Designing a minibinder for a TetR family regulator

A phenylalanine lies amid leucines and other oily side chains on a helical surface bordered by a few acidic residues. This is our site on the target, a TetR C-terminal Firmicutes type domain-containing transcriptional regulator from Loigolactobacillus bifermentans.

Target sequence: MSILLTGDQLFIAFQQELAQQPLTIHTLVSLFFDFYQREAPLFNTLLDNQLTGLLTTSAKACLTQLTAPAQTNRLRYTNSFIAAGLTEVLLEWHTTQVGSLQSVAAAVEQLLQPESK

Starting binder, 66 residues: MPEPRLSRRVMRPLARLLVRRIKRYAASRGRRSRASRAAAMFIIFLVYELSRSNPEFRRLFRRELA

All structures and binding effects here are computed, not measured, and may be mistaken. Each design changes the binder and is compared with the reference, the best design so far.

Q: Binder Glu49, in the second helix, rests against target Leu54 and Thr57. True or false: E49Q would cost some binding.

A: True, binding is predicted to fall. Gln49 keeps the same neighbours without the charge, while binder Ile43 loses touch with target Leu42. The contacts offer no clear explanation.

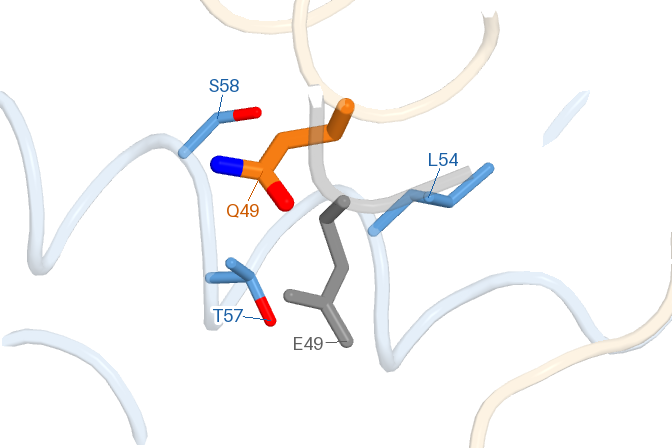
E49Q near target Leu54, Thr57 and Ser58, with the old side chain gray, the new one orange and target residues blue. Here and below, any dashes link polar atoms that lie close in one sampled model; the text goes by what most predictions agree on, which may be fewer bonds.

Q: Binder Phe42, on the same helix, nestles among target Phe35, Phe43, Leu55, Ser58, Ala59 and Cys62. What does F42Y do to affinity?

A: It reduces predicted affinity. Tyr42 keeps those neighbours and hydrogen-bonds to the target's Leu55 backbone, but binder Tyr25 and Ile43 lose some packing. Burying a hydroxyl in this oily pocket may cost more than the bond repays.

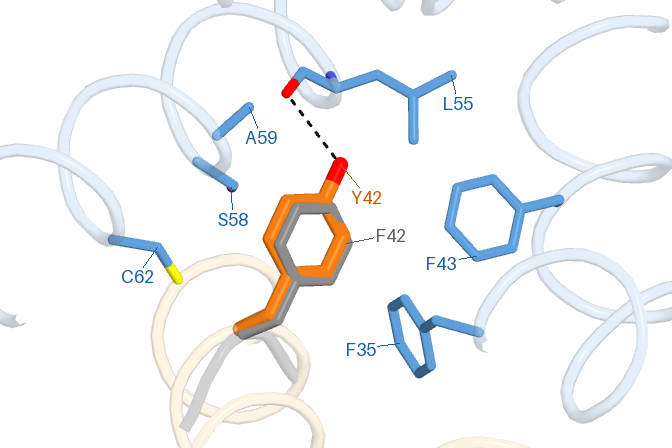
F42Y among target Phe35, Phe43, Leu55 and Cys62.

Q: In the binder, first-helix Arg21 forms a salt bridge with target Glu39, Ala40 touches target Phe14, and Glu49 meets target Leu54 and Thr57. Are R21F, A40G and E49Q together likely to strengthen binding?

A: Yes, the prediction improves, and this becomes the reference. Phe21 lies against target Phe35 and Glu39, while binder Arg24 takes over the salt bridge. Gly40 has no steady contact, and Gln49 keeps only target Thr57. Added aromatic packing is a plausible reason, particularly as E49Q alone fares worse, but neither of the other changes is tested separately.

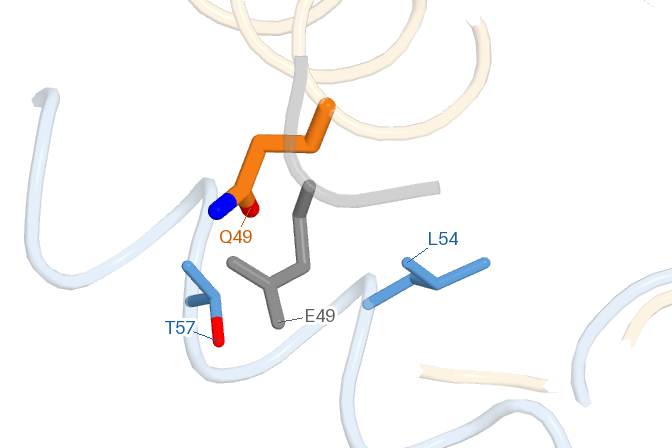
E49Q beside target Leu54 and Thr57.

Q: Binder Ile43 now leans on target Phe35. Would the I43K variant be preferred over the reference?

A: No, the reference is predicted to bind far better. The variant finds no reliable placement on the target, perhaps because a charged amine sits badly within nonpolar packing.

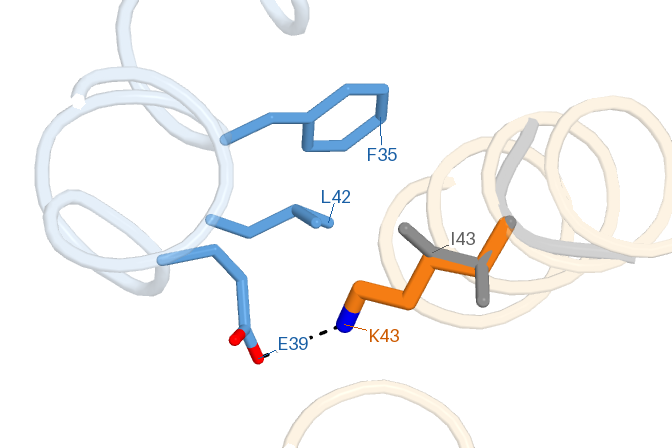
I43K near target Phe35, Glu39 and Leu42.

Q: Binder Met41 reaches from the second helix to target Phe14, Leu18, Cys62 and Leu66. True or false: M41E would sacrifice some binding.

A: True, predicted binding drops. Glu41 loses target Leu18 and keeps the rest. A carboxylate probably pays for shedding water here without finding a partner charge.

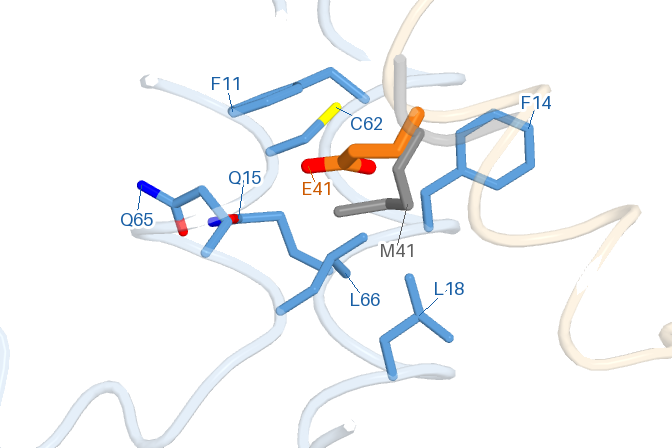
M41E among target Phe14, Leu18, Cys62 and Leu66.

Q: Binder Arg62, in the third helix, has no lasting target contact. What does R62F do to affinity?

A: It leaves predicted affinity about the same, so the reference stays. Phe62 reaches target Leu5, Thr6 and Gly7, but this peripheral contact apparently adds little.

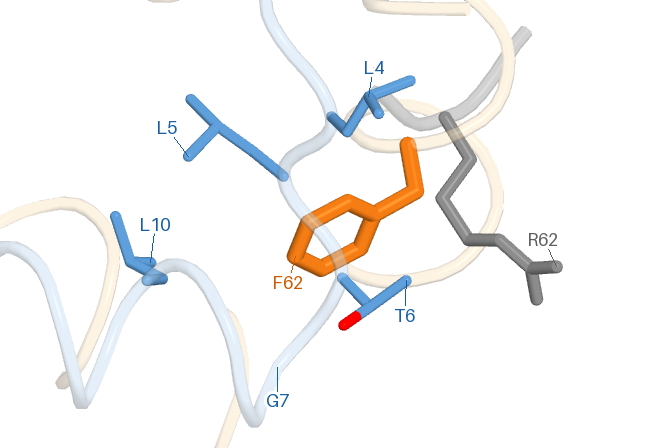
R62F near target Leu5, Thr6 and Gly7.

Q: Binder Gln49 touches target Thr57, binder Leu50 touches target Leu54, and the binder's terminal Ala66 has no steady partner. Are Q49S, L50F and A66V likely to strengthen binding?

A: No, they are expected to weaken it greatly. Ser49 only grazes target Leu54 and Thr57, Phe50 still meets target Leu54, and Val66 remains free. Serine may be too short or phenylalanine too bulky, but their effects cannot be separated.

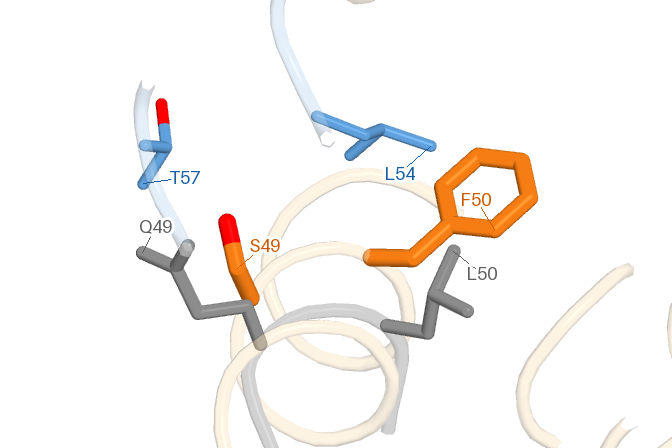
Q49S and L50F beside target Leu54 and Thr57.

Q: Would A66D, replacing that unengaged terminal alanine, be preferred over the reference?

A: No, neither is predicted to bind appreciably better, and Ala66 stays. Asp66 also finds no steady partner, which probably explains why the charge matters so little.

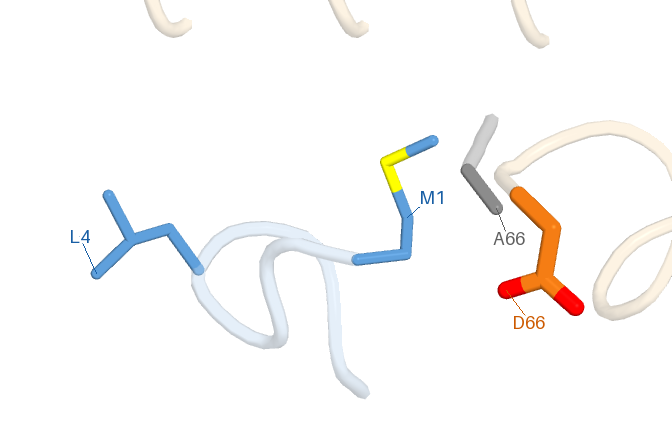
A66D with target Met1 and Leu4.

Q: Binder Pro4, in a loop, touches target Leu54. Binder Phe21 covers target Phe35 and Glu39, and binder Met41 meets target Phe14, Leu18, Cys62 and Leu66. True or false: P4A, F21G and M41K would cost binding.

A: True, and the predicted loss is large. Ala4 loses its contact, Gly21 hardly reaches target Glu39, and Lys41 lies against target Phe14 and Glu17 instead. Nonpolar packing thins at each position, so the blame may be shared.

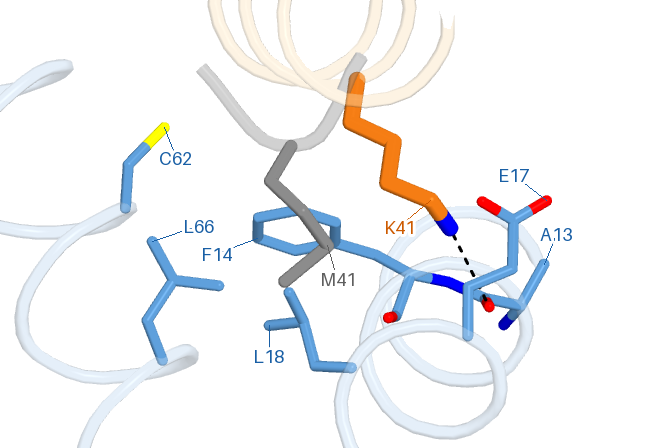
M41K near target Phe14, Glu17, Leu18, Cys62 and Leu66.

Q: Along the binder's second helix, Arg37 pairs with target Glu17, Met41 fills its oily hollow, and Leu46 touches target Leu46 and Leu54. What do R37Y, M41F and L46R do to affinity?

A: They sharply reduce predicted affinity, and no dependable bound arrangement emerges. Putting arginine against leucines is one suspect, though the lost salt bridge or a rigid ring at 41 could contribute.

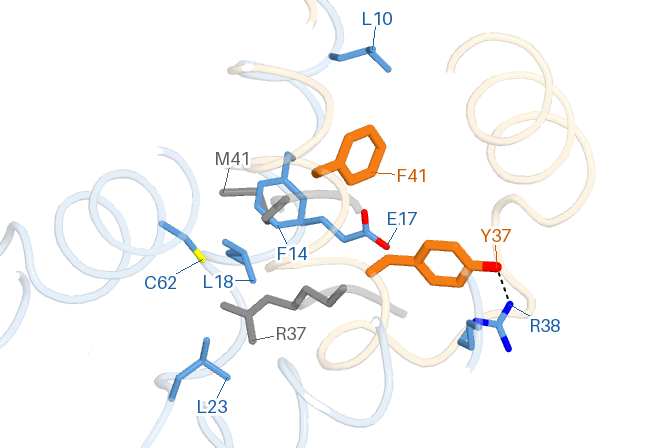
M41F and R37Y near target Phe14, Glu17, Leu18 and Cys62.

Q: Binder Arg37 pairs with target Glu17, while binder Tyr48 and Arg58 have no steady target contacts. Are R37H, Y48R and R58A likely to strengthen binding?

A: No, the predicted effect is neutral, and the reference stands. His37 rests on target Glu17 and Leu18 without a salt bridge, Arg48 brushes target Asp8 and Phe11, and Ala58 stays clear. The bridge seems dispensable, although extra packing by binder Met41, Ile44 and Phe45 may mask its loss.

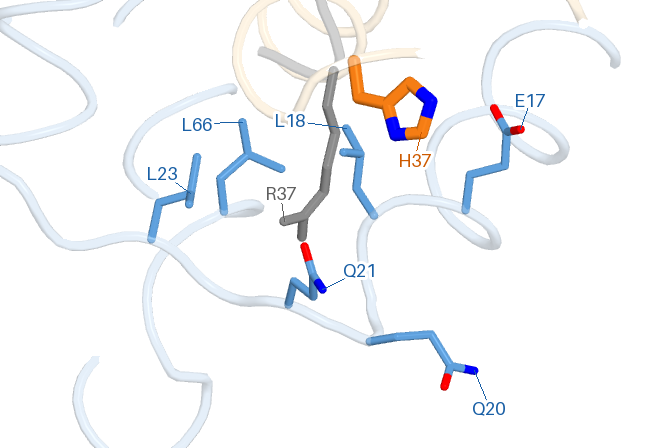
R37H near target Glu17 and Leu18.

Q: Binder Leu14, in the first helix, touches target Thr45 and Leu46. Binder Ile44 meets target Leu10, and binder Gln49 meets target Thr57. Would a variant with L14K, I44L and Q49E be preferred?

A: No, the reference is far stronger in the prediction, and the variant has no trustworthy fit. Since the starting design accommodates Glu49, suspicion falls more on lysine entering a nonpolar contact or on the reshaped side chain at 44.

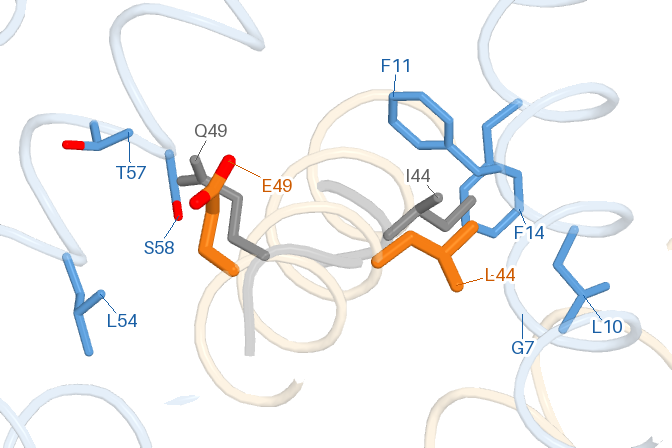
Q49E and I44L with target Leu10, Phe11, Leu54 and Thr57.

Q: Binder Phe21 covers target Phe35 and Glu39, binder Arg34 touches target Leu23, and binder Phe42 fills its pocket. True or false: F21H, R34A and F42I would give up some binding.

A: True, modelled binding declines. His21 hydrogen-bonds to target Glu39 but leaves Phe35, and Ala34 skims target Gln21 and Leu31. Ile42 retains only target Phe35. An underfilled pocket is a likely contributor, apparently not offset by a new salt bridge from binder Arg32 to target Glu17.

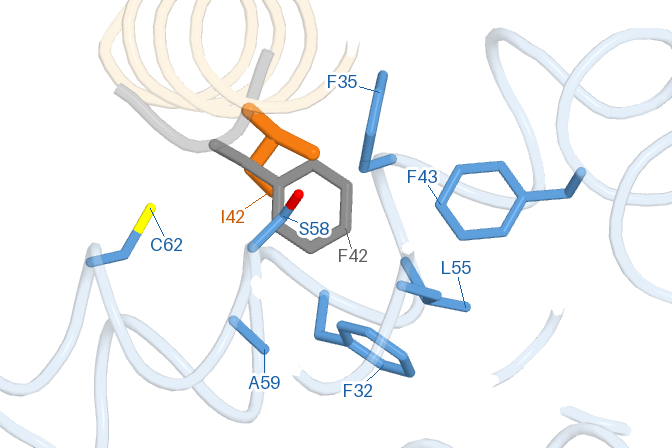
F42I among target Phe35, Phe43, Leu55 and Cys62.

Q: Binder Arg34 meets target Leu23 near the start of the binder's second helix. What does R34I do to affinity?

A: Predicted affinity hardly moves, so Arg34 stays. Ile34 touches target Leu23 and Leu31, suggesting that it serves about as well as arginine's hydrocarbon stem.

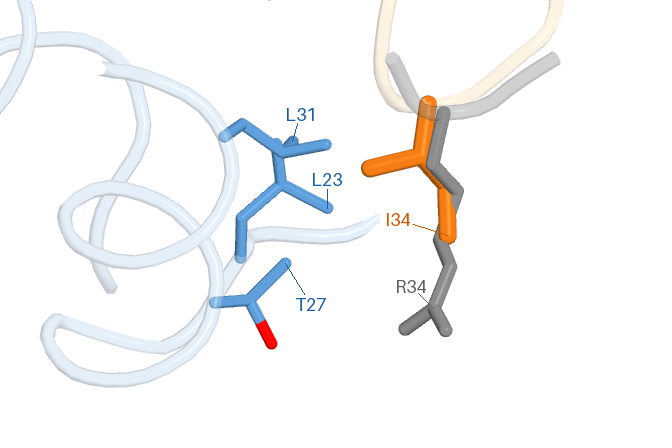
R34I beside target Leu23 and Leu31.

Q: Binder Ala26, in the first helix, has no persistent target contact in the reference. Is A26R likely to strengthen binding?

A: Yes, by prediction, and it becomes the reference. Arg26 reaches target Met1, and binder Phe45 gains contact with target Cys62. Longer reach may help, but a touch at the chain's end is thin evidence for a mechanism.

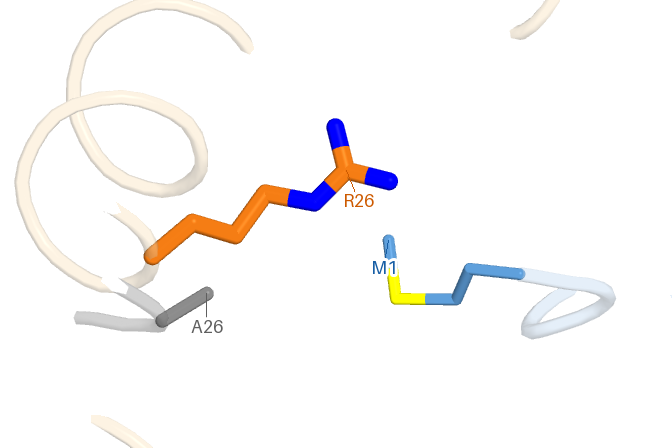
A26R beside target Met1.

Q: Binder Ala38 only skims target Leu23, Leu28, Leu31, Cys62 and Leu66. Binder Tyr48 now touches target Gly7, and binder Phe61 touches target Ile3. Would a variant with A38I, Y48R and F61Y be preferred?

A: Yes, it is predicted to bind better, and all three changes are kept. Ile38 settles against target Phe14, Leu23 and Leu66, Arg48 forms a salt bridge with target Asp8, and Tyr61 has only faint contact with target Ile3. Binder Ile44 and Leu46 lose some packing. Filling the space at 38 and pairing charges could both help, though Y48R also appears in an earlier neutral combination and nothing is isolated here.

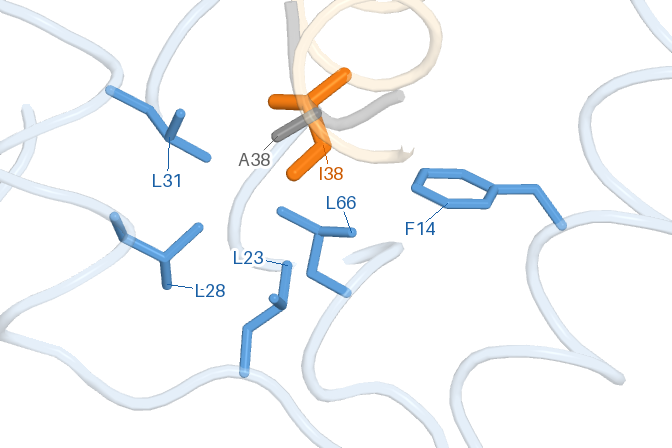
A38I among target Phe14, Leu23 and Leu66.

That last design is the best overall, carrying R21F, A26R, A38I, A40G, Y48R, E49Q and F61Y. Its predicted binding is far better than the starting design's, with a confidently modelled interface.

Final binder: MPEPRLSRRVMRPLARLLVRFIKRYRASRGRRSRASRIAGMFIIFLVRQLSRSNPEFRRLYRRELA

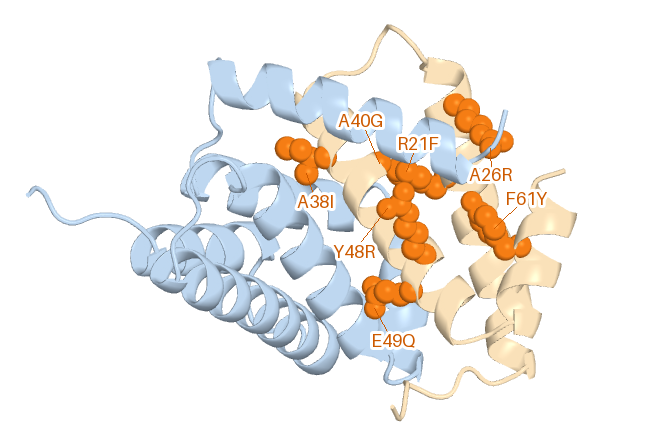
The final complex, with the target pale blue, the binder pale orange and side chains that differ from the start as orange spheres.

The predictions favor a nonpolar core on the binder's second helix: phenylalanine at 42 in the pocket beside target Phe35, methionine at 41 near target Phe14 and Cys62, and isoleucine at 43. Binder Phe45, never varied, packs alongside. Binder Leu14, Phe21 and Ile38 extend this surface, though their support comes from combined changes.

At the rim, the favored design places binder Arg24, Arg37 and Arg48 opposite target Glu39, Glu17 and Asp8. Arginine also helps at binder position 26, although its contact does not persist in the final model, while the changes tried singly at 34, 62 and 66 make little difference. The predictions argue against charges at binder positions 41 and 43, a hydroxyl on the ring at 42, and probably anything that leaves that pocket underfilled.